# Substitutions in a minibinder against a Gordonia SAF domain-containing protein

The target, a SAF domain-containing protein from Gordonia: MVGAGVLTVIDNRTPTSPTALVAARDLKPGEIVTADDVRVAPVPHDLMPDDPPDVNAIAGRHVTGPIHAGEIITRHRLLDPRLPAEMTGDDQARLVPVRPADESSTAFIRPGDTVDLLTENGDVLARDATVALSPQTDGSGRPGPVLVALPAAAAHRVASAGLREQITFVLH

The starting minibinder: MKYHPFSKEYLEVNLRLIRKYGPPKYSEDDIEYFNNFLTYFFYYGGGDVTLEEIKKELLEILEEAAQ

Co-folded model of the target and the binder:
């Protein structure tokens, strides 16, 4: 009596299990996902998300909440376009990337902080800007831009200045 | 829209407008920054806008920056 049990033990849970992206390390809210931050892993069918992303769908996007190493990455863990409006109360708000004039200042800036934005000459571009995301440094010393949420008029002014020059942040 | 957040078309438009209104020399860091600008300012802050709308608004921002 050699049965289906032997064949079942050998295996319907094969190495051909579906794959998904999982976090290769802990990811903090506001981090930008790179290809090195994720790995392809086999996952049981009953744990697969409905619309699993691939690397191209998630690389370059921001994490919206904490993700632990080994956790399956779903599309809902990535930045929502409504964030600038939610942080400012302005439906026309924008998320403005700016390059900091002094990289040491980014070490103290965290999402939710309020800052003033100044030109290299010290002129005020905007007051009371909300930091939407601040980059993590990985020890290489090469952070990405600081992202700030600003009402529409200030957003254009800061965007115009930020394309020409680095911006000084004054933390409140 | 293409497979990536920024396509060759967006990159070429971005570089051409920045060359017209920006400094004459760009580093690889400058190019990376400008490509990220399209993503954050327009994709996350502007919803579903067309490439032509992005070009128009970006030109306005760049022209203001040139003053």
């Amino acid at each position: 009596m050699v049965g289906a049990g032997v064949l079942t033990v050998i295996d319907n849970r094969t190495p051909t299990s579906p794959t998904a992206l999982v976090a290769a390390r802990d990811l903090k809210p506001g981090e930008i996902v790179t290809a090195d931050d994720v790995r392809v892993a086999p996952v049981p069918h009953d744990l697969m998300p409905d619309d699993p992303p691939d690397v191209n769908a998630i690389a370059g996007r921001h994490v919206t909440g904490p993700i632990h190493a080994g956790e399956i990455i779903t599309r809902h863990r990535l930045l929502d376009p409504r964030l600038p409006a939610e942080m400012t109360g302005d439906d026309q708000a924008r998320l403005v990337p700016v390059r900091p004039a002094d990289e040491s200042s980014t070490a103290f800036i965290r999402p939710g902080d309020t800052v003033d934005l100044l030109t290299e000459n010290g002129d005020v571009l905007a007051r009371d800007a909300t930091v939407a995301l601040s980059p993590q440094t990985d020890g290489s010393g090469r952070p990405g831009p600081v992202l700030v949420a600003l009402p529409a008029a200030a957003a254009h002014r800061v965007a115009s200045a930020g394309l020409r020059e680095q911006i000084t942040f004054v933390l409140h | 829209m293409k497979y990536h957040p920024f396509s060759k078309e967006y990159l070429e438009v971005n570089l051409r407008l920045i060359r017209k209104y920006g400094p004459p020399k760009y580093s690889e860091d400058d190019i990376e920054y400008f490509n990220n600008f399209l993503t954050y300012f327009f994709y996350y802050g502007g919803g579903d806008v067309t490439l032509e709308e992005i070009k128009k608004e970006l030109l306005e921002i760049l022209e203001e920056a040139a003053q």

Every structure and binding outcome here was computed rather than measured.

## p.Tyr33His

Tyr33, in binder helix 2, lay against target Pro97, Arg99 and Leu163. On this prediction, p.Tyr33His would make binding weaker than in the starting design. The variant could not be placed reliably on the target. The smaller, more polar histidine probably covered this patch less well.

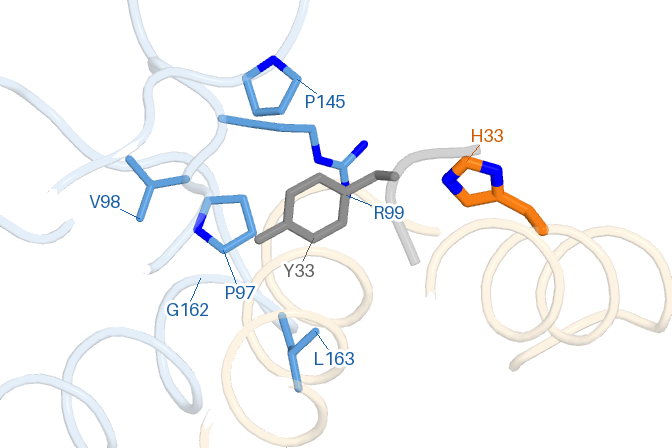
p.Tyr33His overlaid on the earlier pose, with the old side chain gray, the new one orange and target residues, including Pro97, Arg99 and Leu163, blue. Each close-up shows one of several predicted models, with close polar atoms joined by dashes; the description keeps to bonds found in a majority of the models.

## p.Phe34Leu

Binder Phe34, also in helix 2, touched target Leu163. In the modelled complex, p.Phe34Leu was a strongly affinity-enhancing change, and it was carried forward. Leucine kept the contact, while binder Tyr26 reached target Leu163 and binder Phe37 reached target Val96 and Ala155. Helix 3 lost some contacts, but the smaller side chain may have let helix 2 settle closer.

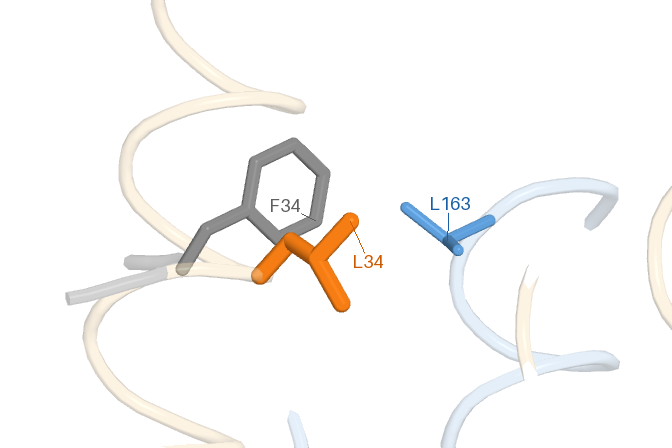
p.Phe34Leu beside target Leu163.

## p.Gly46Tyr/p.Ala65Leu

The binder's loop residue Gly46 grazed target Arg94, and its Ala65, in helix 3, rested on target Ser160 and Leu163. With both substitutions, predicted affinity fell far below that of the best design so far, and no dependable binding geometry emerged. Either a stiffer loop or crowding at position 65 could have been responsible.

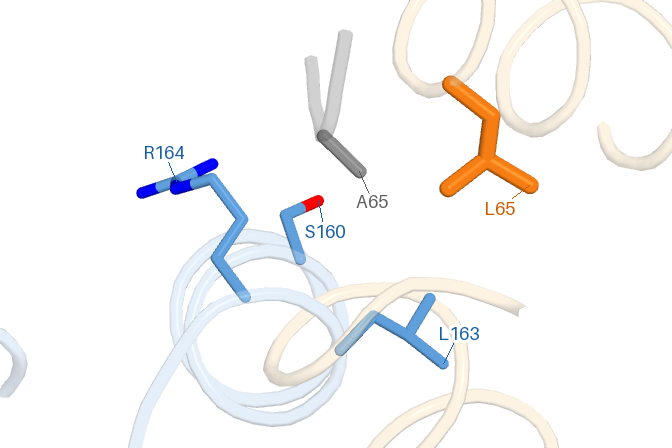
p.Ala65Leu overlaid on the earlier pose, near target Ser160, Leu163 and Arg164.

## p.Leu51Glu/p.Glu57Ser

In binder helix 3, Leu51 had no lasting target contact, and Glu57 hydrogen-bonded to target His156. The computed consequence of this pair was improved binding, so both substitutions were kept. Glu51 stayed out of the interface, Ser57 preserved the hydrogen bond, and binder Phe41 and Glu60 gained contacts with His156. The short serine may have made room around the histidine, although neither substitution was tested alone.

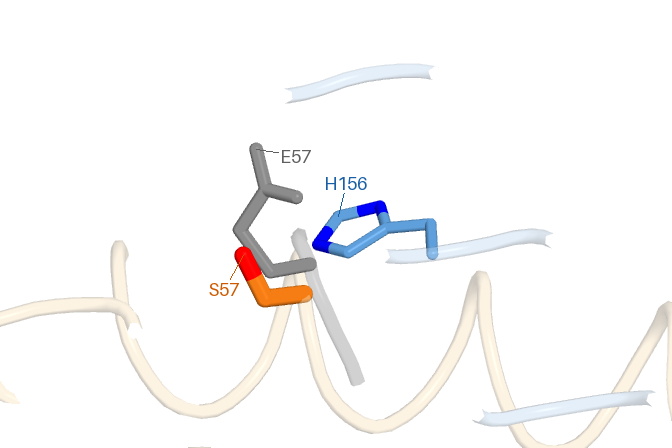
p.Glu57Ser beside target His156.

## p.Asp30Tyr/p.Phe37Trp

In binder helix 2, Asp30 formed a salt bridge with target Arg99, and Phe37 sat among target Val96, Pro97, Ala155 and Ala159. Introduced together, these substitutions were predicted to impair binding severely, and the binder's placement became uncertain. Tyrosine removed the charge that paired with arginine, and tryptophan may have overfilled the hydrophobic site.

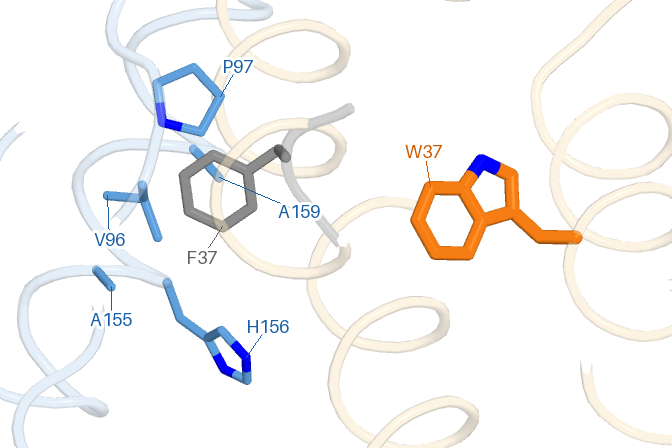
p.Phe37Trp overlaid on the earlier pose, among target Val96, Pro97, Ala155 and Ala159.

## p.Tyr43Lys/p.Ile61Arg

Binder Tyr43, in helix 2, leaned on target Pro81. Binder Ile61, in helix 3, touched target His156 and Ala159 and made a backbone hydrogen bond to Ser160. On this prediction, the two substitutions would make binding much weaker. No reliable complex was obtained, plausibly because long, charged side chains suited these largely nonpolar contacts poorly.

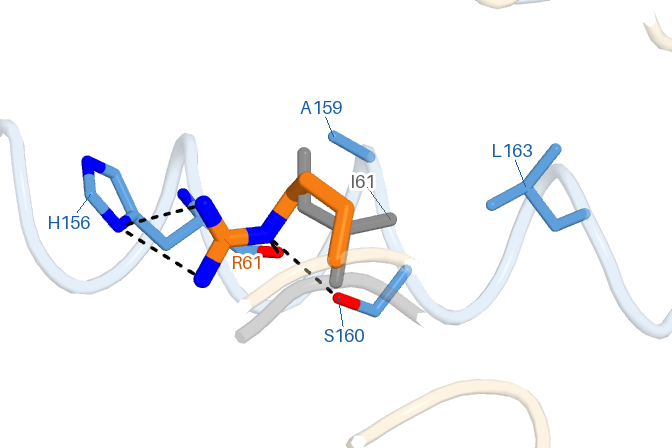
p.Ile61Arg near target His156, Ala159, Ser160 and Leu163.

## p.Phe41Tyr/p.Gly45Leu

Binder Phe41, in helix 2, nestled among target Arg94, Val96, Ala152, Ala155 and His156. In the following loop, the backbone of Gly45 hydrogen-bonded to target Pro81 and Arg94. In the modelled complex, this variant was a strongly affinity-reducing change. Leu45 touched Arg94 but lost both hydrogen bonds, and Tyr41 no longer reached Val96 or Ala152. The loop may have needed glycine to approach the target closely.

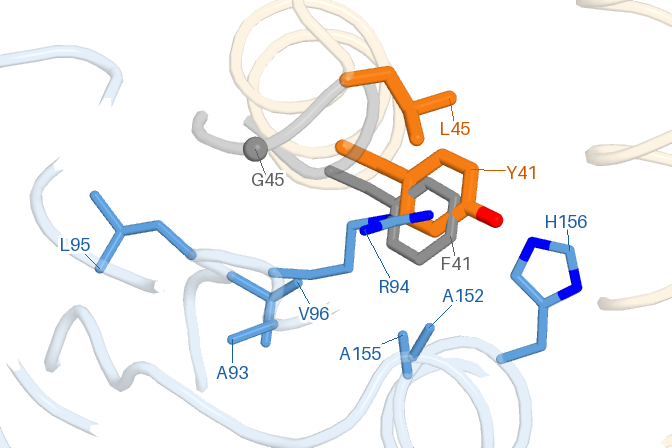
p.Phe41Tyr/p.Gly45Leu near target Arg94, Val96, Ala152, Ala155 and His156.

## p.Pro5Tyr/p.Ser57Glu

Pro5, in the binder's opening loop, had no stable target contact, while Ser57 hydrogen-bonded to target His156. Predicted affinity for the pair was greatly diminished versus the best design so far. Tyr5 brushed target Pro81 and Glu57 kept the hydrogen bond, but binder Tyr33 shifted and binder Phe41 lost target Val96 and Ala152. Either larger side chain could have displaced helix 2.

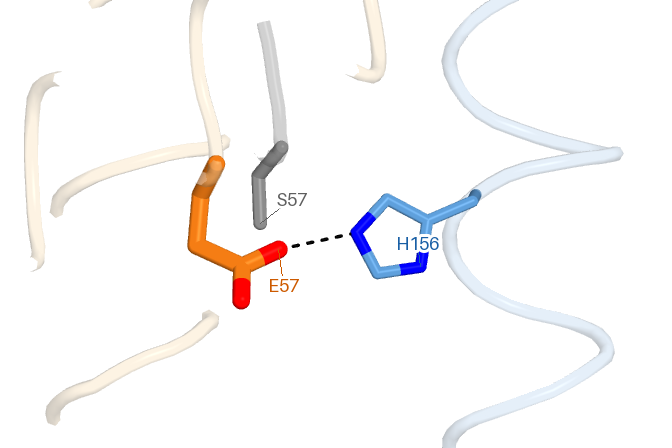
p.Ser57Glu beside target His156.

## p.Tyr40Ser

Binder Tyr40, in helix 2, lay against target Pro97 and Leu147. With serine in its place, computed binding held about level, and the substitution was not adopted. Ser40 hydrogen-bonded to the backbone of target Leu95, and binder Tyr44 to target His62. These polar contacts may have offset the lost ring.

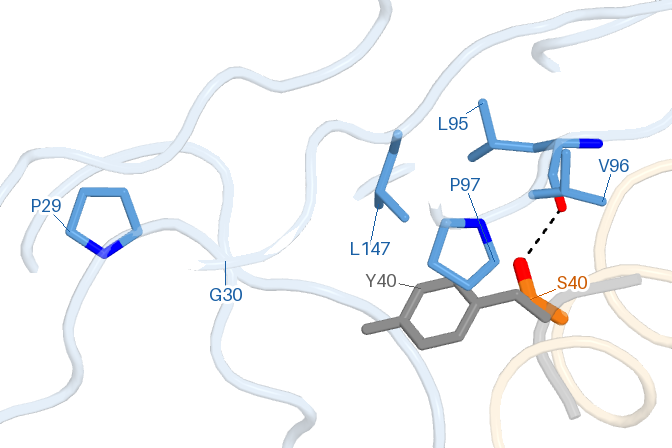
p.Tyr40Ser near target Leu95, Pro97 and Leu147.

## p.Phe6Gly/p.Phe41Tyr

The binder's loop residue Phe6 had no lasting target contact, whereas Phe41 occupied the site around target Val96 and Ala155. Introduced together, the substitutions had little predicted effect on binding and were not kept. Gly6 remained free, and Tyr41 preserved all of phenylalanine's contacts. This suggested that Leu45 had been the main problem in p.Phe41Tyr/p.Gly45Leu.

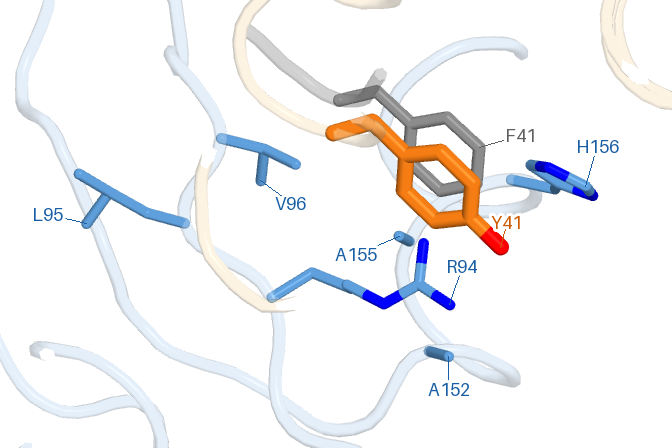
p.Phe41Tyr among target Arg94, Val96, Ala152, Ala155 and His156.

## p.Phe37Met/p.Tyr40Gln

Binder Phe37 covered target Val96, Pro97, Ala155 and Ala159, and binder Tyr40 touched Pro97 and Leu147. On this prediction, replacing both rings would make binding much weaker. Met37 reached only Pro97 and Ala159, while Gln40 hydrogen-bonded to target His62. Since position 40 had tolerated losing its ring, poorer filling by methionine was a plausible, though unisolated, cause.

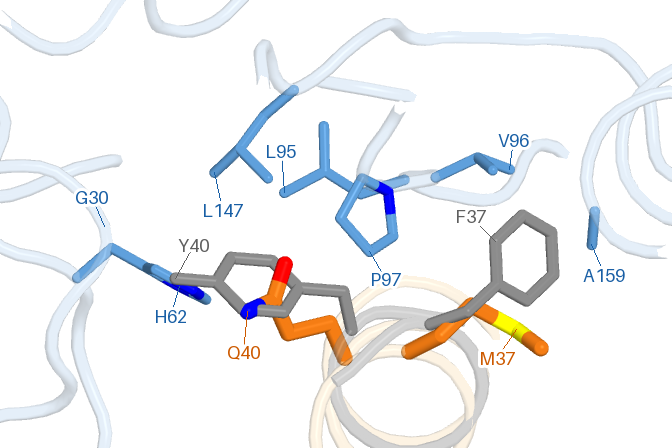
p.Phe37Met/p.Tyr40Gln near target His62, Val96, Pro97, Leu147 and Ala159.

## p.Phe6Gln/p.Glu60Met

Binder Phe6 lacked a steady partner, and binder Glu60, in helix 3, touched and hydrogen-bonded to target His156. In the modelled complex, the pair was a roughly affinity-neutral change and was left behind. Gln6 hydrogen-bonded to the backbone of target Gly60, while Met60 touched His156 without a hydrogen bond. Gain and loss may have cancelled.

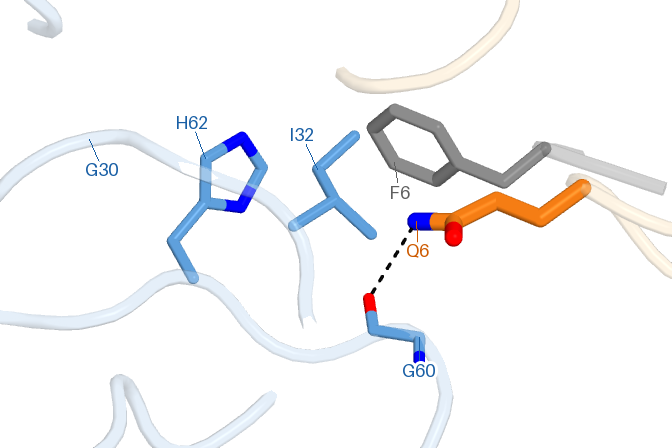
p.Phe6Gln near target Ile32, Gly60 and His62.

## p.Phe6Gly/p.Tyr40Ser

Binder Phe6 still had no stable contact, and binder Tyr40 still rested on target Pro97 and Leu147. With both shortened, predicted affinity improved over the best design so far, and the pair was carried forward.

Ser40 bonded to the backbone of target Leu95, and Gly6 skimmed the surface around target Ala59. Binder His4 now reached Ala59 and binder Leu11 reached target Thr34, although binder Tyr44 and Gly45 lost backbone hydrogen bonds. Neither substitution had helped in earlier variants, so removing both rings may have been necessary for the binder's N-terminal region to approach.

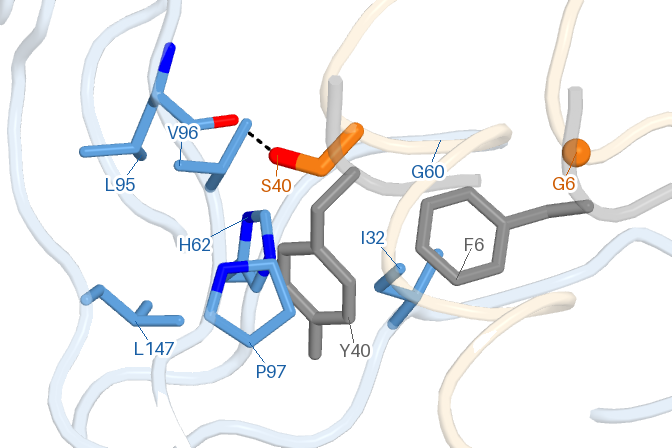
p.Phe6Gly/p.Tyr40Ser near target Ile32, Gly60, His62, Leu95 and Pro97.

## p.Leu11Asn/p.Tyr43Phe

Binder Leu11, in helix 1, touched target Thr34, and binder Tyr43 lay across target Gly60, Arg61 and Pro81. Computed binding held roughly steady after these substitutions, which were not retained. Asn11 only grazed Thr34, while Phe43 kept the ring's contacts. The tyrosine hydroxyl therefore seemed dispensable.

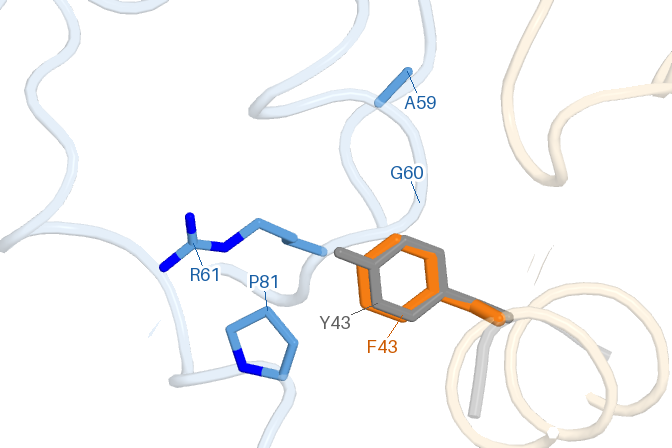
p.Tyr43Phe near target Gly60, Arg61 and Pro81.

## p.Phe41Tyr

Binder Phe41 sat among target Arg94, Val96, Ala152, Ala155 and His156, with its backbone bonded to Arg94. Introduced alone, p.Phe41Tyr had essentially no predicted effect on binding, and phenylalanine stayed. The contacts were unchanged, suggesting that the site accepted a hydroxyl without benefiting from it.

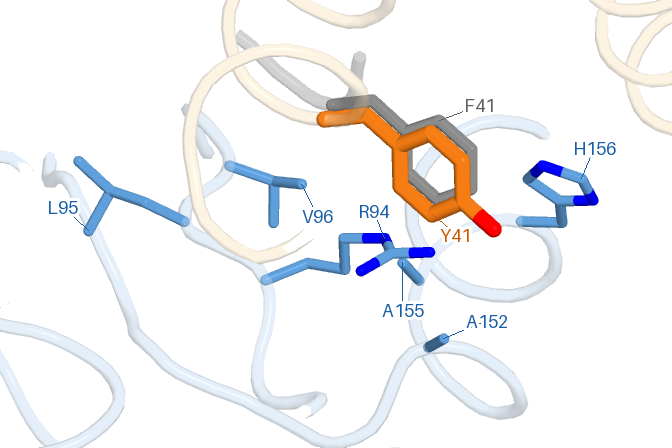
p.Phe41Tyr surrounded by target Arg94, Val96, Ala152, Ala155 and His156.

## p.Pro5Asn

Binder Pro5 now lightly touched target Ala59 and Gly60. On this prediction, p.Pro5Asn would make binding weaker. Asparagine made the same faint contacts, but binder His4 lost its hold on Ala59. Proline's rigidity may have positioned its neighbor.

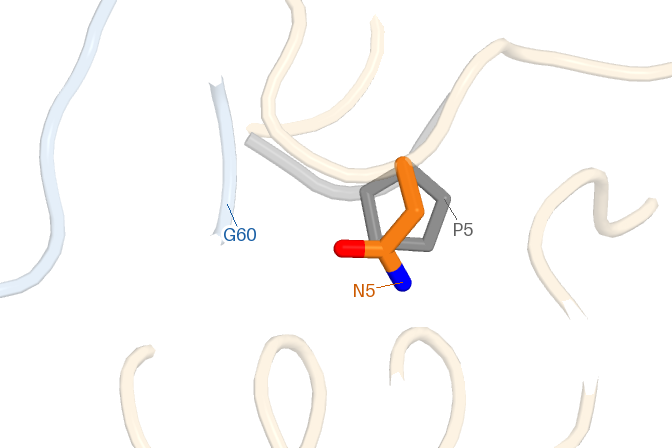
p.Pro5Asn beside target Gly60.

## p.His4Lys/p.Asp30Asn

The binder's loop residue His4 touched target Ala59 and hydrogen-bonded to its backbone. Binder Asp30 paired with target Arg99 and touched target Leu163. In the modelling, this variant was a strongly affinity-reducing change, with no trustworthy bound arrangement. Asparagine could not form the salt bridge, and lysine may have disturbed the loop contact, but the two effects were not separated.

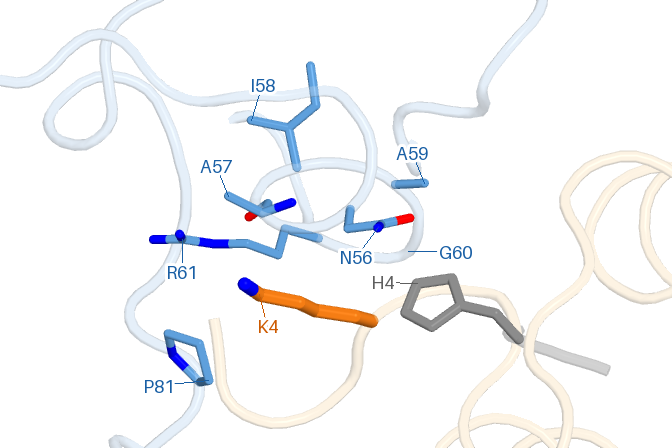
p.His4Lys overlaid on the earlier pose, near target Ala59, Gly60 and Arg61.

## The final design

The best design overall: MKYHPGSKEYLEVNLRLIRKYGPPKYSEDDIEYLNNFLTSFFYYGGGDVTEEEIKKSLLEILEEAAQ

It carried p.Phe6Gly/p.Phe34Leu/p.Tyr40Ser/p.Leu51Glu/p.Glu57Ser. Its predicted binding was far better than that of the start, and its interface was modelled with confidence.

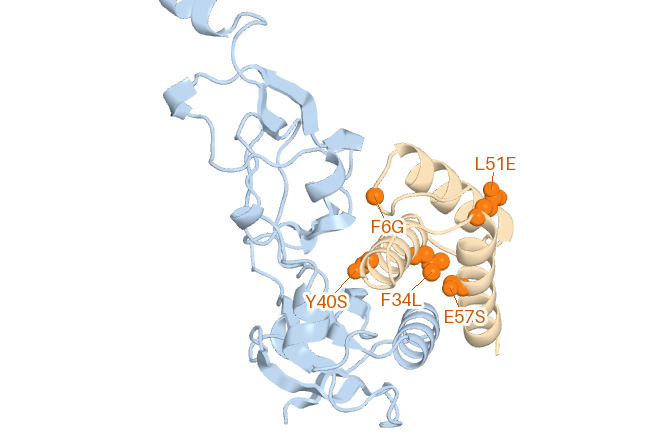
The final complex, with the target pale blue, the binder pale orange and side chains that differ from the start as orange spheres.

## What this target wanted from a binder

The predictions favored an aromatic face on binder helix 2: Tyr33 against target Pro97 and Arg99, Phe37 over target Val96 and Ala159, and either phenylalanine or tyrosine at positions 41 and 43. Binder Asp30 supplied a negative charge for target Arg99, and binder Leu34 suited target Leu163 better than phenylalanine did. Binder helix 3 contributed nonpolar Ile61 and small Ala65 along the target helix running through His156 and Leu163.

Around this core, the predictions favored smaller binder residues: Gly6 together with Ser40, and Ser57 alongside Glu51. They also preferred proline to asparagine at position 5, and tyrosine to histidine at 33.

The remaining cautions came from paired substitutions and were less certain. The predictions argued against removing the charge at binder position 30, placing tryptophan or methionine at 37, putting positive charges at 4, 43 or 61, and adding bulk at 5, 45, 46, 57 or 65.